# A minibinder for bacterial ribonuclease H

The target is bacterial ribonuclease H: MIEIYTDGACLNNPGPGGWGVIILKKDKKIVFGGNEIETTNNRMELTAVIEGLKQISKETPVKIFSDSAYVINTMTKNWKRKKNNDLWDALDNQVLSRIIEWNWVKGHAGNLFNEEADKIAYSEALKIQKQIEEN

The starting binder is: LEEEIERVIEELERVLARRRRRLRARGGSSEEQAREMAVLAQLRAQFRVRAARYQRNRQARPESEFEDILEQLELMLEYLQELEEKERQQ

The two are predicted to dock like this:
Amino acid sequence: MIEIYTDGACLNNPGPGGWGVIILKKDKKIVFGGNEIETTNNRMELTAVIEGLKQISKETPVKIFSDSAYVINTMTKNWKRKKNNDLWDALDNQVLSRIIEWNWVKGHAGNLFNEEADKIAYSEALKIQKQIEEN
Amino acid sequence: LEEEIERVIEELERVLARRRRRLRARGGSSEEQAREMAVLAQLRAQFRVRAARYQRNRQARPESEFEDILEQLELMLEYLQELEEKERQQ
């Protein structure tokens, strides 16, 4: 199965935020991220998963690794969706007709790809914060 | 907001402990019990991460992280309370 590691970050929650994705495909590693000027940590965690899944065809089974209990437990334990339904709807569309294994990982506990995704997310948040400050 | 987070943390400590006692006392297959105990262990780990982050940040920082912490802890608490209610009605 293809492995997708995701993380989100937000500097002043709400505030400038970023997300990071690492995809492990056979012996290839694909690394990317993005940012938003005004967001929350939970929104960036969701966005990371959505954007990671967009890169993989729906026929290909995937393992998703996230340190977000918010994302993992909503998808595996049907926690209530009180906020962010625009992103939950987008995630549901990406999940439809896929085979996904959802894996919670403890953040900052030595999982190298989770830590790398975290660094990407944080770097993206800093990037957009710096652009705001230069204005 | 801190008082509310602290109340939810205290309630979660009680609910998680109560669920562990109920799972250990309840009969069933050893495989089924192992699965339910593993789910509980993961919820406890997730709770500890958020409780610890709250404690580290309580004096230094701010309200911006506390809303996300409170939201996640309340969702966990609601989930566990709903499980208890279903089991009481069986």

Every complex described here is a computer model, and every binding outcome is a prediction rather than a measurement.

## The binder's third helix

What happens when L75I, M76L and E82D are made together? In the binder's helix 3, Leu75 nestles among the target's Tyr70, Trp79, Lys80 and Lys82, Met76 rests on Trp79, and Glu82 forms a salt bridge with Lys80. The result is a large predicted loss against the parent, the best design so far, which here is the starting binder. The mutant finds no reliable placement, and no single edit can yet be blamed.

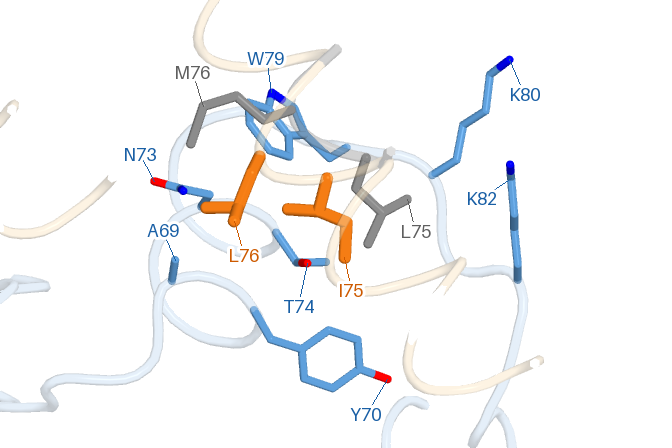
L75I and M76L near the target's Tyr70, Trp79, Lys80 and Lys82, with old side chains gray, new ones orange and target residues blue. Each close-up shows one of several predicted models, with close polar atoms joined by dashes; the discussion ignores those that don't recur across predictions.

How about D68A, L75M and E78R? Besides Leu75, these replace the binder's Asp68, hydrogen-bonded to the target's Asn13, and Glu78, paired with the target's Lys82. They are expected to hurt badly, and the binding mode is uncertain. Facing a lysine with arginine could be costly, but the edits cannot be separated here.

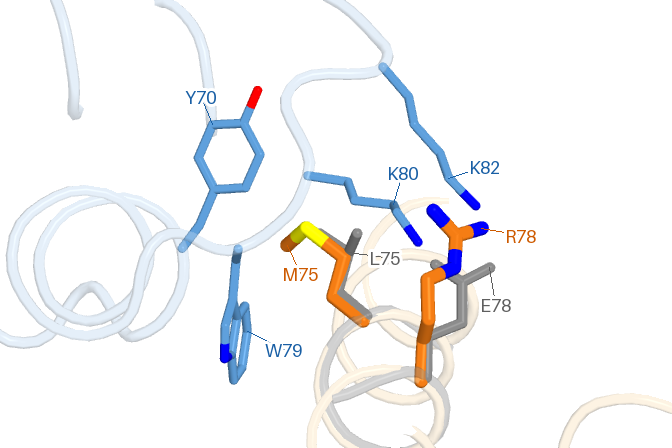
L75M and E78R, laid onto the parent's pose, beside the target's Tyr70, Trp79, Lys80 and Lys82.

Can D68H alone stand in for the aspartate that bonds to the target's Asn13? The predicted loss is large, with no dependable pose. A bulky, mostly neutral ring may be a poor replacement for a carboxylate accepting hydrogen bonds from asparagine.

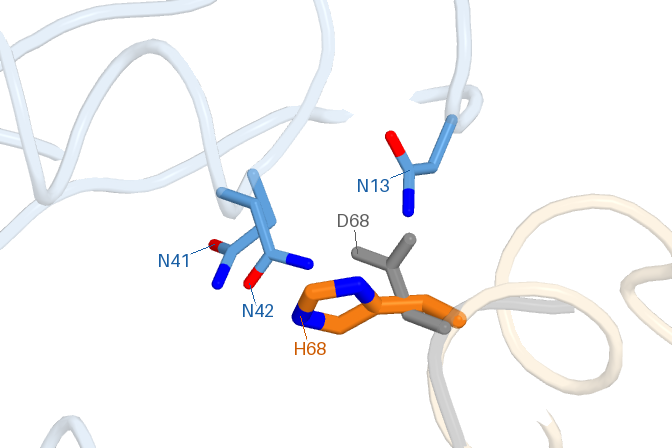
D68H, laid onto the parent's pose, near the target's Asn13, Asn41 and Asn42.

What does M76L do by itself, where methionine lies against the target's Trp79? It is expected to hurt severely, leaving the complex poorly defined. Both residues are hydrophobic, so shape probably matters: flexible methionine can follow an aromatic face in ways that shorter, branched leucine may not.

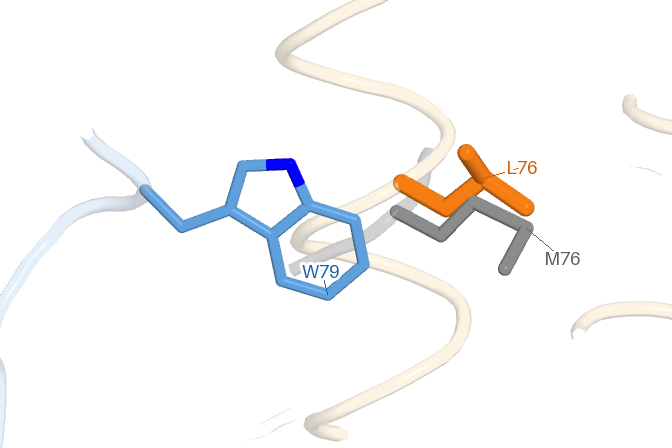
M76L beside the target's Trp79.

And the opposite swap, L75M, at the leucine surrounded by the target's Tyr70, Trp79, Lys80 and Lys82? This too brings a large predicted loss and no trustworthy pose. The hollow seems to suit leucine's particular shape, so hydrophobicity alone is not enough.

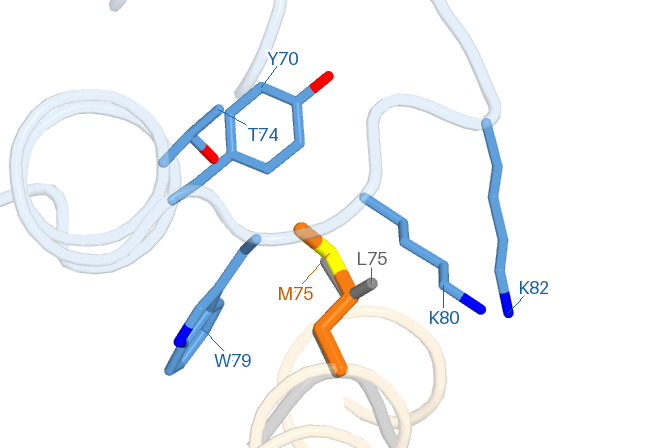
L75M among the target's Tyr70, Thr74, Trp79, Lys80 and Lys82.

What if Q42N, D68E and L75Q come together? The binder's Gln42, in helix 2, leans on the target's Trp104, while Asp68 and Leu75 hold the contacts just described. A heavy loss is predicted, and the mutant cannot be placed reliably. A polar amide in the leucine's hollow is a plausible cause, though the other edits may contribute.

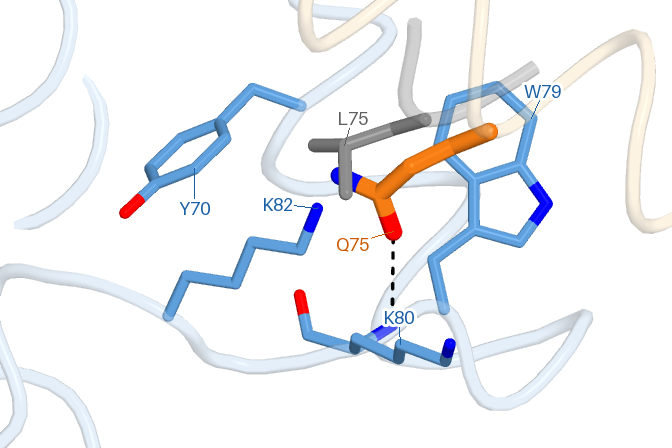
L75Q near the target's Tyr70, Trp79, Lys80 and Lys82.

## Helix 2 and the turn into helix 3

Does Q59R matter, at a binder loop residue with no lasting target contact? Predicted binding is essentially unchanged. The arginine makes no steady contact either, which probably explains the indifference, and the starting binder remains the parent.

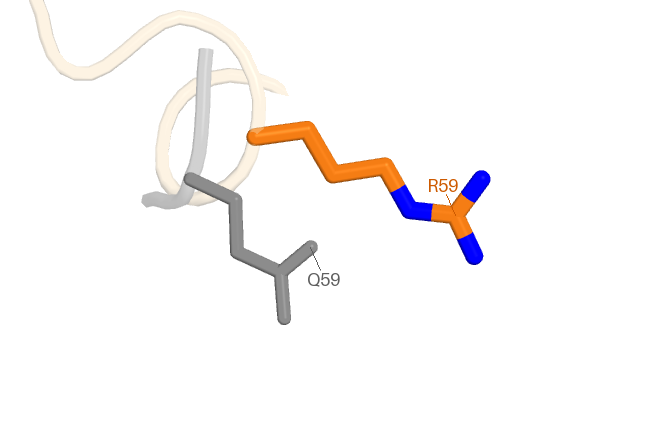
Q59R, with no target residue close enough to be drawn.

What follows from L43W, in helix 2, where leucine lies against the target's Lys77? It is expected to hurt. The tryptophan only grazes the target's Ala69, and the binder shifts. Its Glu36, Ala38 and Val39 pick up the target's Lys77, Trp104 and Ala69, respectively, but its Ala45 leaves Trp104 and its Gln46 loses Ala69 and a hydrogen bond to Asn73. The large ring seems to force a less favorable seating.

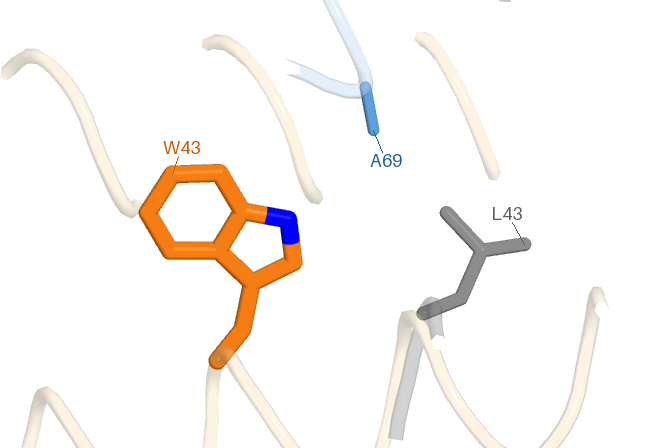
L43W near the target's Ala69, with the old binder laid onto the new pose.

What about E65F, early in helix 3, where glutamate has no steady partner on the target? This is a predicted gain, and the mutant becomes the parent. Phe65 merely brushes the target's Asn13, but the binder's Asp68 now lies against the target's Asn42 and hydrogen-bonds to the backbone of Asn41 and Asn42. The benefit may be indirect, with the ring settling this end of the helix.

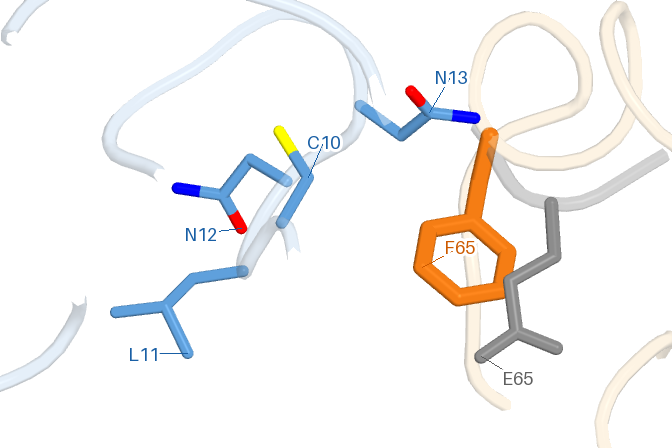
E65F beside the target's Cys10, Leu11, Asn12 and Asn13.

How does V49R fare, where a helix 2 valine touches the target's Lys106? It is expected to hurt greatly, and no clear pose emerges. A long, positive side chain next to a lysine probably brings both crowding and repulsion.

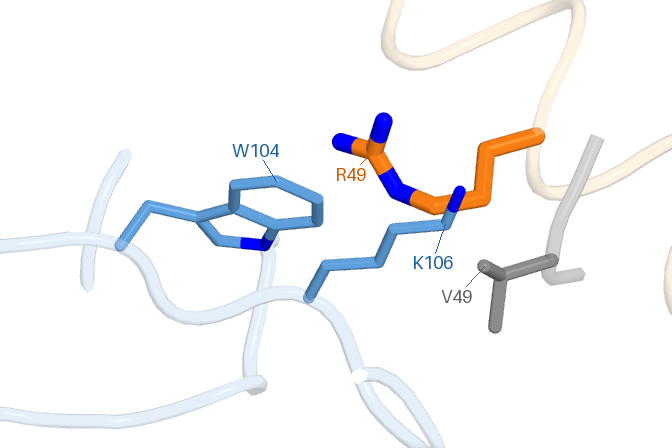
V49R near the target's Trp104 and Lys106.

And next door, R50I, replacing an arginine with no stable target contact? The edit is expected to help and is carried forward. Ile50 makes only glancing contact with the target's Ala69, and the binder's Gln72 loses a hydrogen bond to the target's Asn42, so the contacts do not explain the gain. Shedding a positive charge near a lysine-rich surface is one possibility.

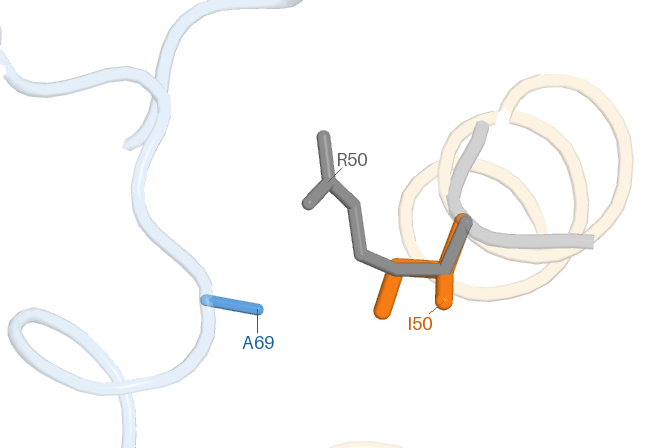
R50I near the target's Ala69.

## Around the target's Asn13 and Asn42

What comes of combining L43D, F65Q and L75W? In the parent, Leu43 touches the target's Lys77, Phe65 bonds through its backbone to Asn13, and Leu75 fills its hollow. A large predicted loss follows. The binder's Asp43 does form a salt bridge with Lys77, and Gln65 rests on Asn13, but Trp75 no longer reaches the target's Tyr70. The binder's Asp68 also loses its bonds to the target's backbone, and its Glu78 parts from Lys82. The new salt bridge apparently cannot repay these losses.

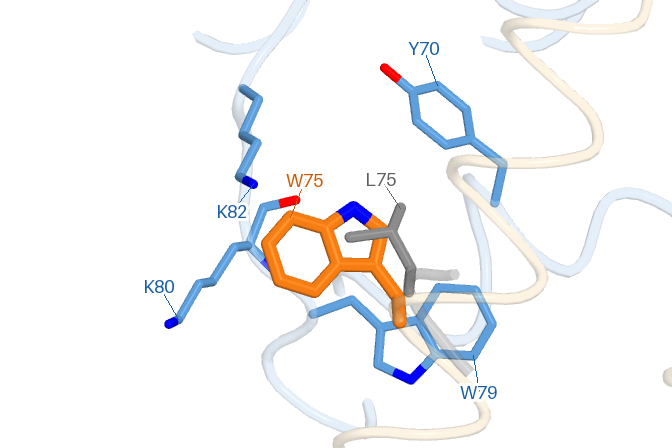
L75W among the target's Tyr70, Trp79, Lys80 and Lys82.

What about R61G, D68E and Q72E together? The binder's Arg61 is a loop residue without steady contact, Asp68 bonds to the target's Asn41 and Asn42, and Gln72 lies against its Tyr70. The trio gives a predicted gain and makes the new parent. Glu68 hydrogen-bonds to the target's Asn13, Thr40 and Asn42, while Glu72 keeps Tyr70 and bonds to Asn42. Gly61 stays clear of the target, and Phe65 loses its backbone bond. Longer reach at 68 and an added carboxylate at 72 may suit these polar donors, but no edit earns sole credit, and D68E also appeared in an earlier mutant that fared badly.

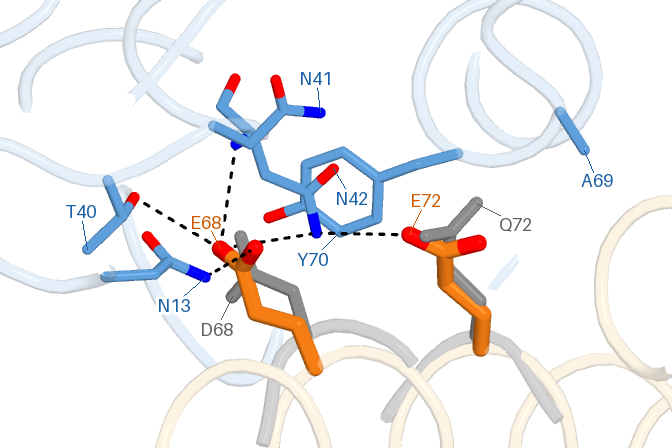
D68E and Q72E near the target's Asn13, Thr40, Asn41, Asn42 and Tyr70.

What does E72M do to that glutamate's contacts with the target's Asn42 and Tyr70? A loss is predicted. Met72 turns to the target's Ala69 and Trp79, and the pose shifts. The binder's Gln42 gains the target's Ala69 and Asn73, and its Gln46 trades Asn73 and Trp104 for the backbone of Asp67, while its Leu43 leaves Lys77. A polar side chain at 72 probably helps keep the binder in register.

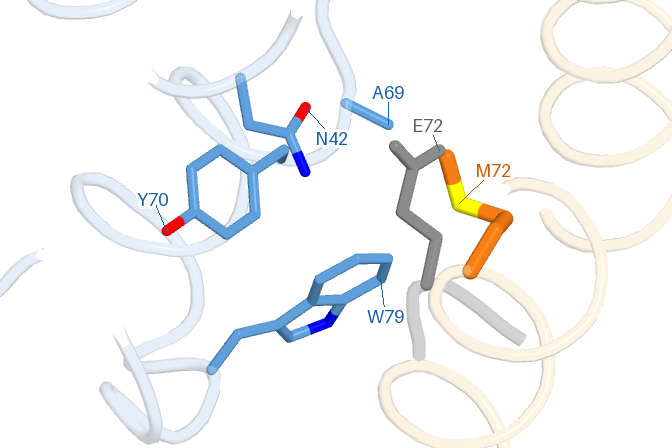
E72M among the target's Asn42, Ala69, Tyr70 and Trp79.

## Outlying positions and the face of helix 3

Is anything altered by L23V, in the binder's helix 1, where leucine has no persistent target contact? The prediction hardly moves. Valine is likewise out of contact, and the parent is retained.

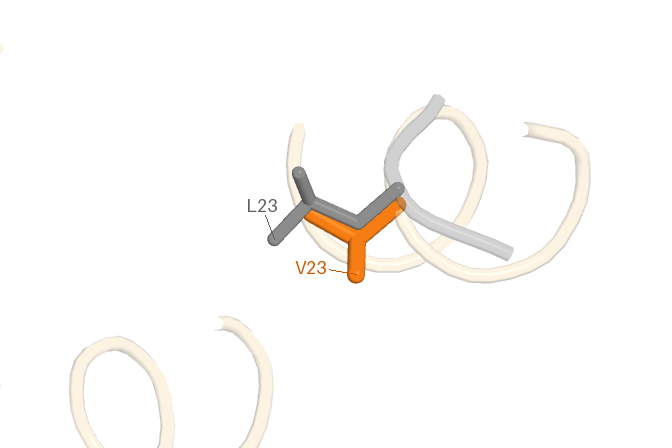
L23V, with no target residue near enough to be shown.

How about E71K, at a helix 3 glutamate that only skims the target's Asn42, Tyr70 and Lys83? It is expected to hurt sharply, leaving no convincing pose. Reversing the charge near Lys83 probably creates repulsion, which suggests that even a light contact can matter.

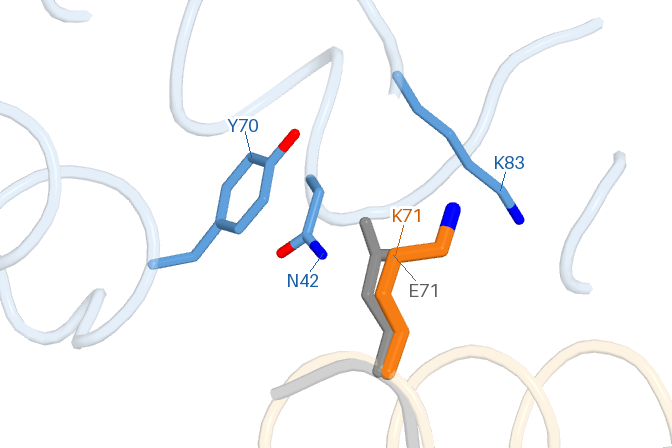
E71K, laid onto the parent's pose, near the target's Asn42, Tyr70 and Lys83.

What happens with P62T, E68H and M76L? The binder's Pro62 sits in a loop without steady contact, Glu68 bonds to the target's Asn13, Thr40 and Asn42, and Met76 rests on its Trp79. The predicted loss is large and the placement unreliable. Histidine at 68 and leucine at 76 each hurt alone earlier, so little can be learned about P62T.

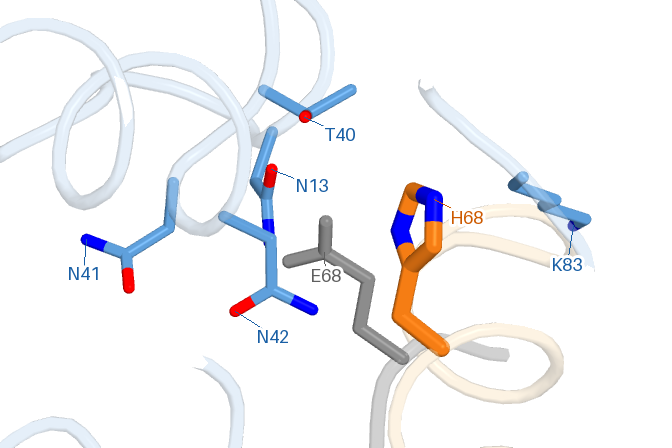
E68H near the target's Asn13, Thr40, Asn41, Asn42 and Lys83.

And R26A, G28P and F65L? The binder's Arg26, in helix 1, and Gly28, in the following loop, have no steady contacts, while Phe65 now lies across the target's Asn12 and Asn13. The combination is expected to hurt. Ala26 and Pro28 stay out of contact, and Leu65 has only a backbone-to-backbone hydrogen bond with Asn13. Losing the ring's flat surface may be responsible, though the distant edits could affect the fold.

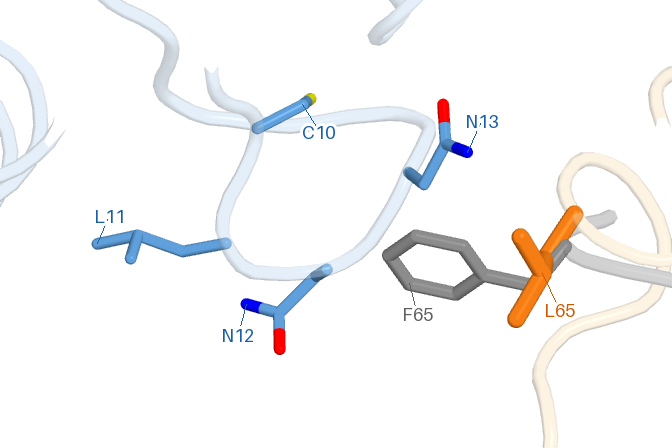
F65L beside the target's Cys10, Leu11, Asn12 and Asn13.

What does Y79T do, where the binder's tyrosine lies against the target's Lys77 and Trp79? The edit brings a large predicted loss. Thr79 hydrogen-bonds to Trp79, and the binder's Glu67 and Glu72 gain the target's Lys83 and Trp79, respectively. However, its Phe65 leaves Asn13, Glu68 loses the Asn42 backbone, and Leu75 leaves Tyr70. The broad ring seems to brace the whole helix in a way threonine cannot.

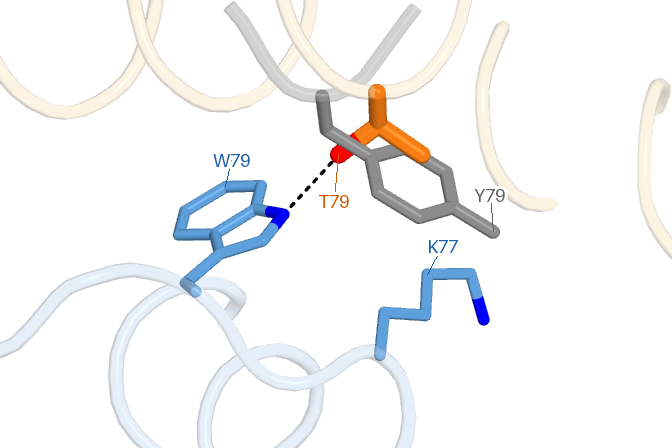
Y79T near the target's Lys77 and Trp79.

## The interface as a whole

The best design carries R50I, R61G, E65F, D68E and Q72E. It is predicted to bind far better than the starting binder, with a confidently modelled interface.

Its sequence is: LEEEIERVIEELERVLARRRRRLRARGGSSEEQAREMAVLAQLRAQFRVIAARYQRNRQAGPESFFEEILEELELMLEYLQELEEKERQQ

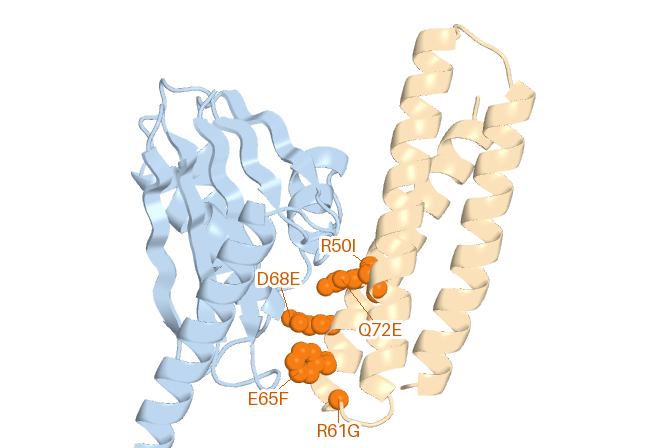
The final complex, with the target pale blue, the binder pale orange and the side chains that differ from the start as orange spheres.

The predictions favor a closely fitted patch around the target's Tyr70 and Trp79, with leucine at binder position 75, methionine at 76 and the tyrosine ring at 79. Even conservative swaps at 75 and 76 are poorly tolerated. Toward the target's Asn12, Asn13, Thr40 and Asn42, they favor phenylalanine at 65 and glutamates at 68 and 72, the latter pair supported as a group with Gly61. Acidic residues at 71, 78 and 82 suit the nearby lysines, although only 71 is tested alone.

On helix 2, the favored design keeps Gln42, Ala45, Gln46 and Val49 against the target's Trp104, with Leu43 on the target's Lys77 and isoleucine replacing arginine at 50. The predictions argue against positive charge at 49 or 71, a bulky ring at 43, histidine at 68, methionine at 72 and a small side chain at 79.